# Designing a minibinder for an archaeal alanyl-tRNA editing protein

The target is the alanyl-tRNA editing protein from a Euryarchaeota archaeon.

Target sequence: MPGDDAVHGIIDWDRRYAHMRYHTSQHLMSGVVWSIYGARTVGNQLYADRARVDFQPVSFTPADLKRIEDECNRAVAEALPVRITEEDRVKIENETGDRSLVDLIPKHIMRLRAVRAGDRDYCPCGGTHLKNTSEIGRVHITERRNKGKETDRIVYELATP

Starting binder: MQILRRRARNGNILTVIADDEKPTIDAKLAGATAEEIIADVHDAVREGLLDLKPSHYKLSRAN

In silico complex, binder last:
């Protein structure tokens, strides 16, 4: 057979790692916001150079934004392990309650890939993540926008660690 | 390191190895063209069988 039985490639590590930093930080921020304000994450968009996350129900003040930023940065400094597991749907529902929005996952899926960032966040997730929160770098919230219906959007960037 | 083994349409086993530390991604599938292997890897990634996004890598003929 010709030499076509195999392919070789390079992972664009800088791009992949940037996405991993924004994904893991979004979980961390979602955990912080849930813990302090009881607001759910209802949307997100993760880029290589920023992230945007929508929270509901909430209307953040400037003091709230500073508190979120400070707490996220504290969690980064805690150097928490990020663990990826496969878990029973019922176990995740019981442990996470309303945080995880398991009801949005198709009912026939009974084994969920879940991501736990130390004691700060635990939810189902199919995406790529860092191994430790210390890899996130410094979180800096750059924008807050009211999206209506008690939904607030936070946009943030990450400094290089 | 991630390793995927799955049966391909031609009946042979697709093996994909992705290693963030090298950082490389390699795939083998007996009896397949490079184009077929690349398509099968992209499909596996889009199906979530590998913890990657299509924009994270570029594949070409091994030789």
């Amino acid at each position: 057979m010709p030499g076509d039985d195999a392919v070789h490639g390079i992972i664009d590590w800088d791009r992949r790692y940037a996405h991993m930093r924004y994904h893991t930080s979004q979980h961390l921020m979602s955990g912080v916001v849930w813990s302090i304000y009881g607001a759910r994450t209802v949307g997100n968009q993760l880029y290589a150079d920023r992230a945007r996350v929508d929270f509901q129900p909430v209307s953040f003040t400037p003091a709230d934004l500073k508190r979120i930023e400070d707490e996220c940065n504290r969690a980064v400094a805690e150097a928490l392990p990020v663990r990826i597991t496969e878990e029973d749907r019922v176990k995740i529902e019981n442990e996470t309650g309303d945080r995880s929005l398991v009801d949005l996952i198709p009912k026939h899926i009974m084994r969920l890939r879940a991501v736990r960032a130390g004691d700060r966040d635990y939810c189902p997730c199919g995406g790529t993540h860092l191994k430790n929160t210390s890899e996130i770098g410094r979180v800096h919230i750059t924008e807050r926008r009211n999206k209506g219906k008690e939904t607030d959007r936070i946009v943030y960037e990450l400094a290089t660690p | 390191m991630q390793i995927l083994r799955r049966r391909a349409r031609n009946g042979n086993i697709l093996t994909v190895i992705a290693d963030d530390e090298k950082p490389t991604i390699d795939a083998k599938l007996a009896g397949a063209t490079a184009e077929e292997i690349i398509a099968d890897v992209h499909d596996a990634v889009r199906e979530g069988l590998l913890d990657l996004k299509p924009s994270h890598y570029k594949l070409s003929r091994a030789n």

All structures and changes in binding described here come from calculation, not from experiment.

## 1. Q2S and K28R

Problem: The starting design is our template. Its strand residues Gln2 and Lys28 lie at the fringe of the interface, Gln2 grazing the target's Arg16 and Lys28 its Asp5 and Ala6. What happens with Q2S and K28R together?

Solution: The pair is predicted to impair binding severely, and the mutant has no reliable docked structure. Such faint original contacts do not explain the loss, and neither mutation can be singled out. The template stays.

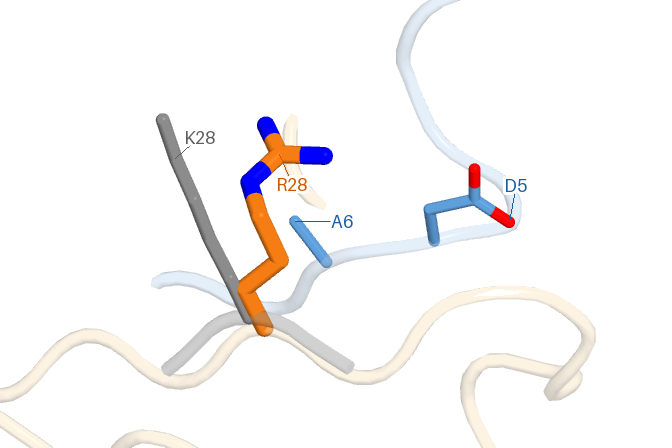
K28R near the target's Asp5 and Ala6, with the old side chain in gray, the new one in orange and target residues in blue. Each close-up shows one of several predicted models, with close polar atoms joined by dashes; the discussion ignores those that don't recur across predictions.

## 2. S60E

Problem: The binder's Ser60, in its fourth strand, pairs backbone to backbone with the target's His8. How does S60E fare?

Solution: Predicted binding is essentially unchanged, so the mutation is not adopted. Glu60 makes the same hydrogen bond, which probably depends little on the side chain.

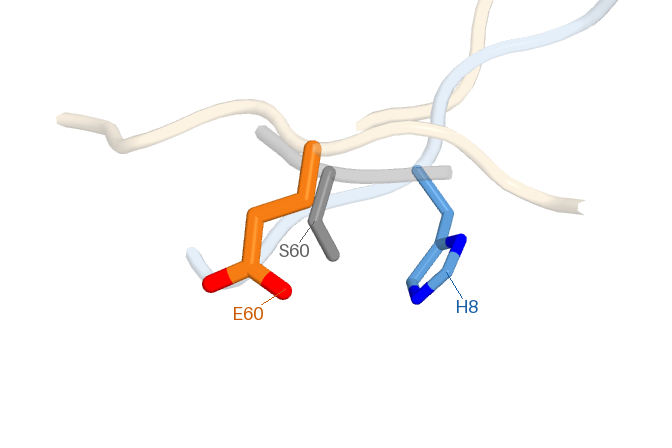
S60E beside the target's His8.

## 3. A27L and D51H

Problem: Ala27, in the binder's third strand, pairs with the backbone of the target's Val7. The binder's loop residue Asp51 forms a salt bridge with the target's Arg113 and hydrogen bonds with Arg16 and Thr128. What follows from A27L with D51H?

Solution: The calculation strongly disfavors this mutant and cannot place it with confidence, so the template is kept. Histidine lacks the negative charge that suits Arg113, and leucine may crowd the strand pairing. This mutant cannot separate those possibilities.

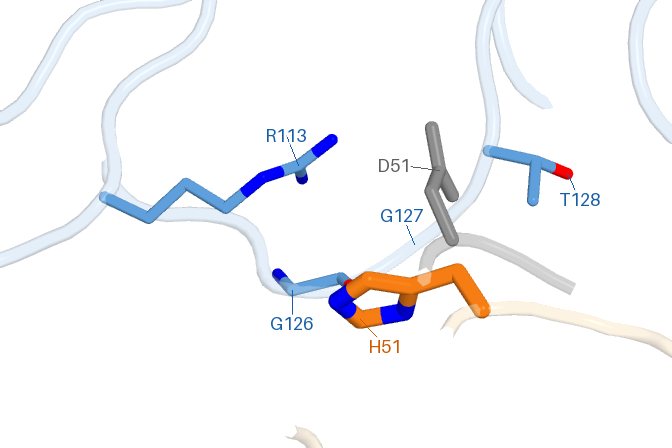
D51H, overlaid on the template's pose, with the target's Arg113, Gly126, Gly127 and Thr128.

## 4. D26Q

Problem: Asp26, in the binder's third strand, lies against the target's His8 and hydrogen-bonds to it. Does D26Q make a difference?

Solution: The calculation shows no appreciable change, and Asp26 stays. Glutamine keeps both interactions, suggesting that a neutral polar group serves as well as an acid here. Elsewhere, the binder's Lys53 comes against the target's His19, while its His56 loses hydrogen bonds to Arg16 and His19.

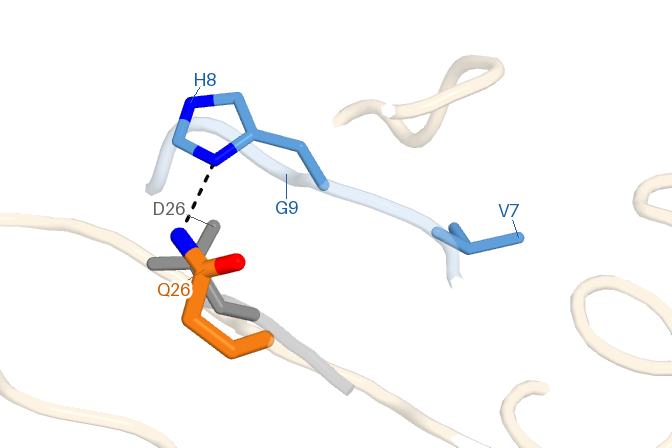
D26Q with the target's Val7, His8 and Gly9.

## 5. Y57R

Problem: Tyr57, in the binder's fourth strand, rests on the target's Ile11. What should we expect of Y57R?

Solution: A large loss of binding is predicted, with no dependable pose, and Tyr57 is retained. An aromatic ring is a good cover for isoleucine. Arginine probably covers it poorly, and it also brings positive charge toward the target's Arg15 and Arg16.

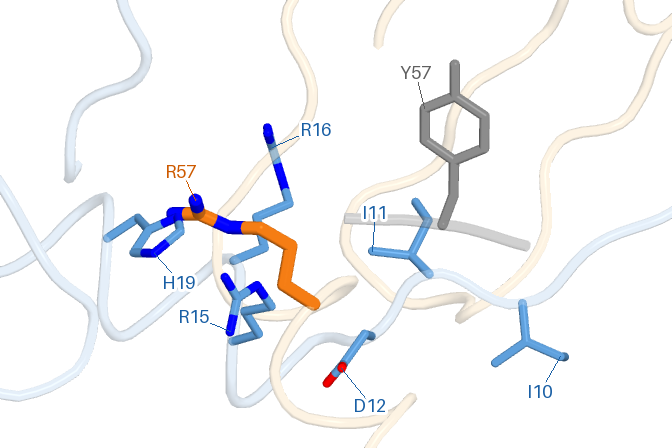
Y57R, overlaid on the template's pose, with target residues including Ile11, Arg15 and Arg16.

## 6. N63L

Problem: The binder's C-terminal Asn63 only brushes the target's Gly3. What does N63L do?

Solution: It leaves predicted binding about where it was and is set aside. Leu63 makes no persistent contact with the target, so its hydrophobic side chain apparently finds nothing to bury itself against.

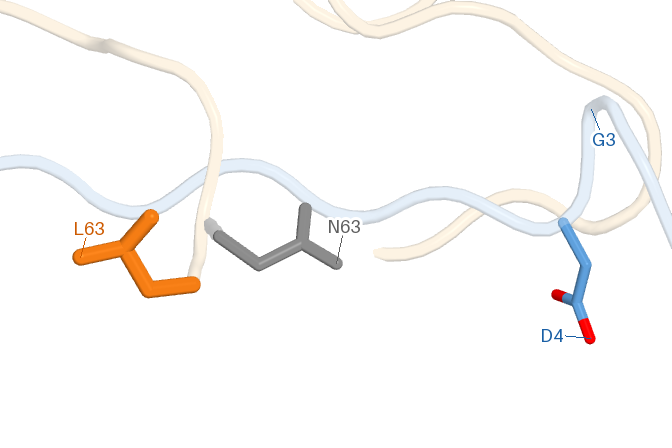
N63L near the target's Gly3 and Asp4.

## 7. K28Y and A32V

Problem: The binder's Lys28 skims the target's Asp5 and Ala6, and its loop residue Ala32 skims Asp4 and Asp5. How does the mutant with K28Y and A32V compare?

Solution: The calculation rates it level with the template, which stands. Tyr28 settles against Ala6, while Val32 has only a glancing contact with Asp4. This edge seems to accept these bulkier residues without rewarding them.

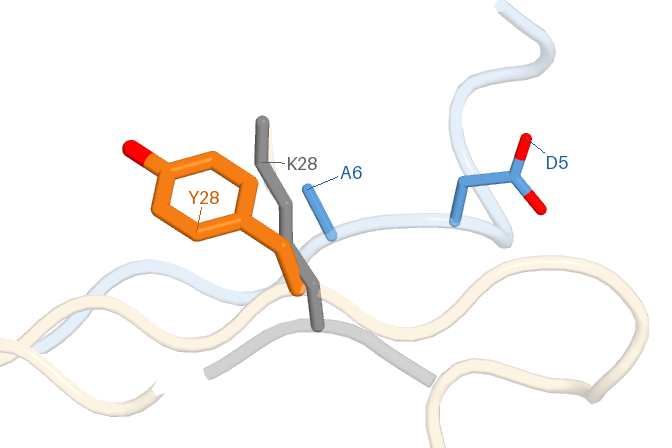
K28Y beside the target's Asp5 and Ala6.

## 8. H56E and K58A

Problem: The binder's loop residue His56 pairs with the backbone of the target's Asp12, and it both touches and hydrogen-bonds to helix residues Arg16 and His19. Nearby, the binder's Lys58 pairs with the backbone of the target's Ile10. What is the effect of H56E with K58A?

Solution: The pair is predicted to improve binding, and this mutant becomes the template. Glu56 keeps the backbone pairing and the hydrogen bond to His19, and now forms a salt bridge with Arg16. Ala58 preserves the bond to Ile10. The binder's Lys53 also comes against His19, and its Ser55 gains a backbone hydrogen bond to the target's Arg15. Charge complementarity is a plausible cause, but both mutations make the binder less positive, and neither is tested alone.

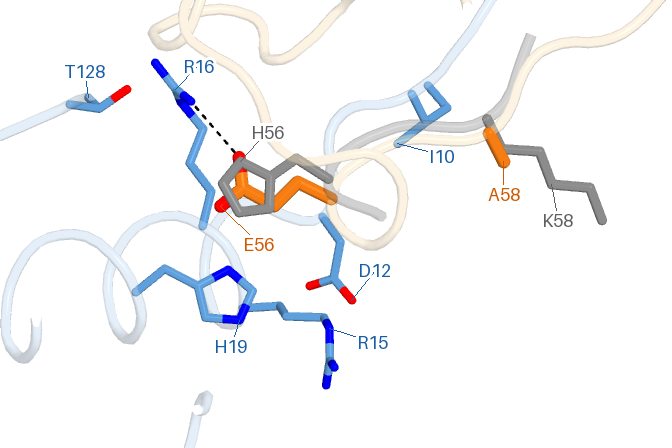
H56E and K58A with the target's Ile10, Asp12, Arg15, Arg16, His19 and Thr128.

## 9. E56R and S60N

Problem: The template's Glu56 is salt-bridged to the target's Arg16, and its Ser60 pairs with the backbone of the target's His8. Where do E56R and S60N lead?

Solution: Binding is predicted to be greatly impaired, and no trustworthy complex emerges. Arginine at position 56 would face a like charge on Arg16, making repulsion a likely cause, though this mutant alone cannot clear S60N. Neither mutation is kept.

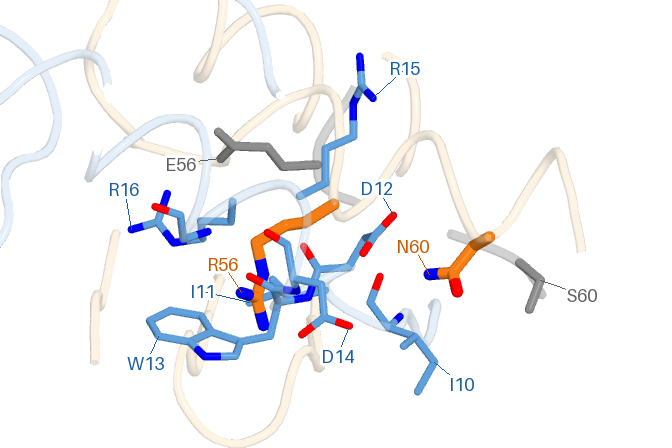
E56R and S60N, overlaid on the template's pose, with the target's residues from Ile10 to Tyr17.

## 10. A27L

Problem: The binder's Ala27 shares a backbone hydrogen bond with the target's Val7. What does A27L do by itself?

Solution: It is heavily disfavored by the calculation, which finds no convincing pose, and Ala27 stays. There may be room for only a small side chain here, either against the target or within the binder's fold. Since A27L is enough to cause a large predicted loss, mutant 3 tells us little about D51H.

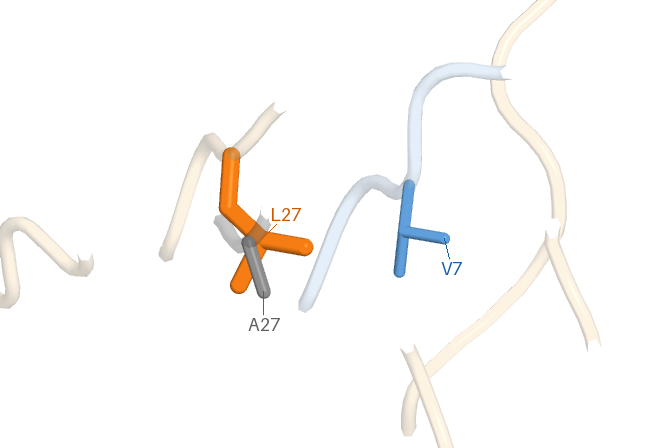
A27L beside the target's Val7.

## 11. E56Y

Problem: The binder's Glu56 lies against the target's Arg16 and His19, with a salt bridge to the first and a hydrogen bond to the second. How does E56Y perform?

Solution: The mutation is predicted to impair binding sharply and is dropped. Tyr56 spreads over the target's Ile11, Arg15, Arg16 and His19 and hydrogen-bonds to Arg16, but the salt bridge and the bond to His19 are gone. The binder's Gly31 also loses its bond to the target's Asp5. Broader contact apparently cannot replace well-matched polar interactions, and the large ring may shift the binder.

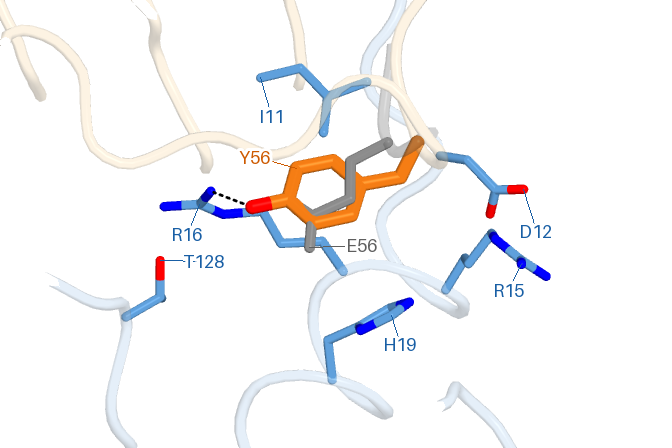
E56Y with the target's Ile11, Asp12, Arg15, Arg16, His19 and Thr128.

## 12. L52T

Problem: The binder's loop residue Leu52 leans on the target's Arg16. What comes of L52T?

Solution: The calculation puts this mutant far below the template, so Leu52 remains. Thr52 gains a hydrogen bond to Arg16, but the nonpolar contact disappears. The binder's Asp20 also stops nestling against that arginine, and its Asp51 loses a backbone bond to it. Leucine probably supports the hydrocarbon part of Arg16, holding it where its other partners can reach it.

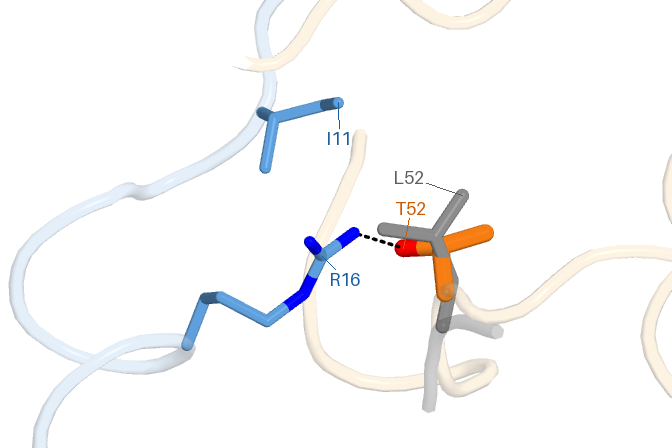
L52T with the target's Ile11 and Arg16.

## 13. K53R

Problem: Lys53, in the same binder loop, lies against the target's His19. Does K53R matter?

Solution: K53R is favored by the calculation and joins the template. Arg53 keeps the contact with His19 and adds a hydrogen bond to the backbone of the target's Leu46, while the binder's Lys28 comes against the target's Ala6. The charge is unchanged, so the gain probably reflects the reach and hydrogen-bonding geometry of the guanidinium group.

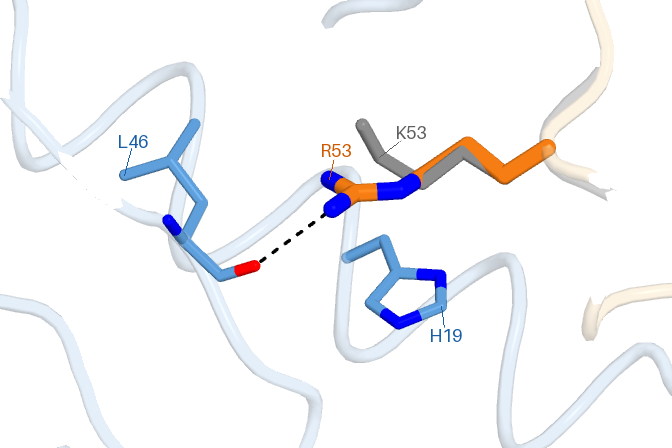
K53R with the target's His19 and Leu46.

## 14. A32S and E56D

Problem: The binder's Ala32 makes marginal contact with the target's Asp4 and Asp5, while its Glu56 engages Arg16 and His19. What results from A32S with E56D?

Solution: Predicted binding falls steeply, the pose becomes uncertain, and the template is unchanged. Aspartate keeps the charge but is one methylene shorter, so it may fail to reach both partners. That remains an inference, because A32S could also contribute.

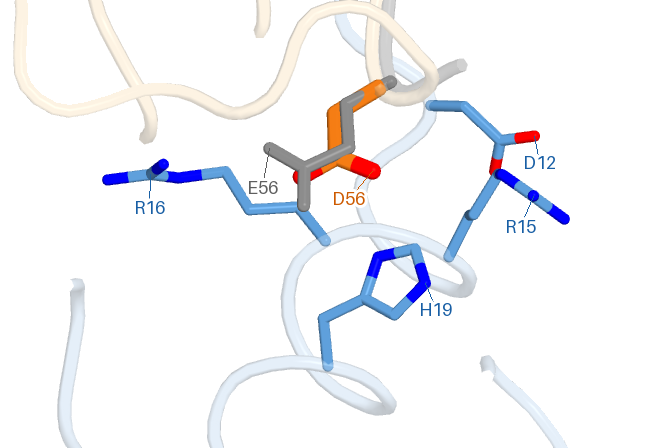
E56D with the target's Asp12, Arg15, Arg16 and His19.

## 15. S60N

Problem: The binder's Ser60 still meets the target's His8 through its backbone. How does S60N behave alone?

Solution: The calculation is indifferent to it, and Ser60 stays. Asn60 keeps the backbone bond, although the binder's Arg61 loses a salt bridge to the target's Asp4 and its Ala62 a backbone bond to Ala6. This tolerance points to E56R as the likelier source of the loss in mutant 9.

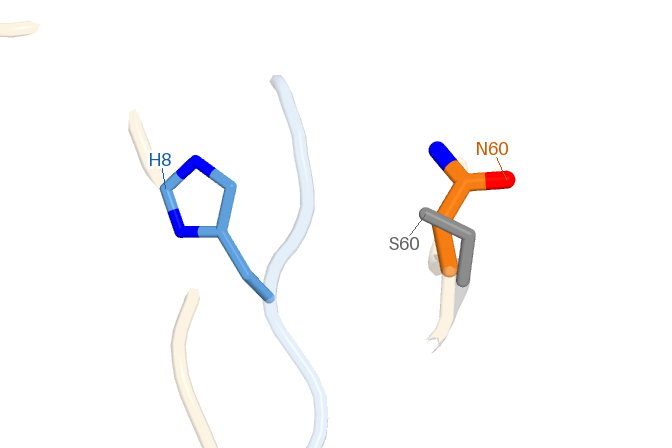
S60N beside the target's His8.

## 16. S55D

Problem: The binder's loop residue Ser55 touches the target's Arg15 and hydrogen-bonds to it through both backbone and side chain. What does S55D bring?

Solution: It is predicted to improve binding and is carried forward. Asp55 retains the close contact and the backbone bond, and its side chain now forms a salt bridge with Arg15. A carboxylate probably complements that charge better than a hydroxyl does.

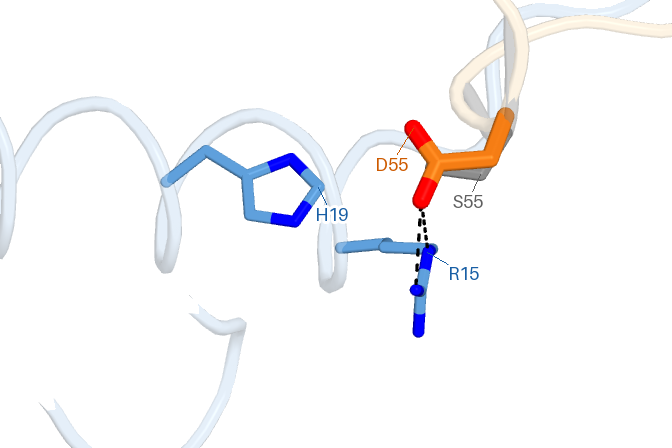
S55D with the target's Arg15 and His19.

## What the predictions favor

The best design carries K53R, S55D, H56E and K58A. It is predicted to bind far better than the starting design, and its interface is modelled with confidence.

Final binder: MQILRRRARNGNILTVIADDEKPTIDAKLAGATAEEIIADVHDAVREGLLDLRPDEYALSRAN

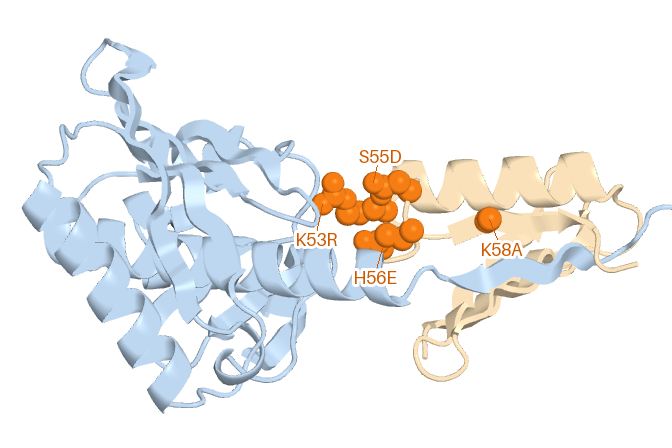
The final complex, with the target in pale blue, the binder in pale orange and the mutated side chains as orange spheres.

In the models, the binder's third and fourth strands pair with the backbone of the target's segment from Asp5 to Asp12. The binder's Ile25 and Tyr57 cover the target's Ile11, and its Ile37, Ile38 and Leu59 cover Val7. Of these, only Tyr57 is tested, and the calculation prefers its ring to arginine. Position 27 appears to need a small side chain. Positions 26, 60 and 63 tolerate the substitutions tried but gain nothing from them.

The predicted gains center on the binder loop facing the target's Arg15, Arg16 and His19. Here the calculation favors aspartate at 55 for Arg15, glutamate at 56 for Arg16 and His19 (introduced along with Ala58), leucine at 52 against Arg16, and arginine at 53 to reach the backbone of Leu46. The binder's Asp20 and Asp51 supply further salt bridges to the target's Arg16 and Arg113, though their contributions are not isolated.

The predictions argue against leucine at 27, threonine at 52, tyrosine at 56 and arginine at 57. On the less certain evidence of double mutants, they also discourage arginine or aspartate at 56, and Q2S combined with K28R. Overall, they favor intact strand pairing, nonpolar support beside it, and acidic side chains that can reach the target's arginines.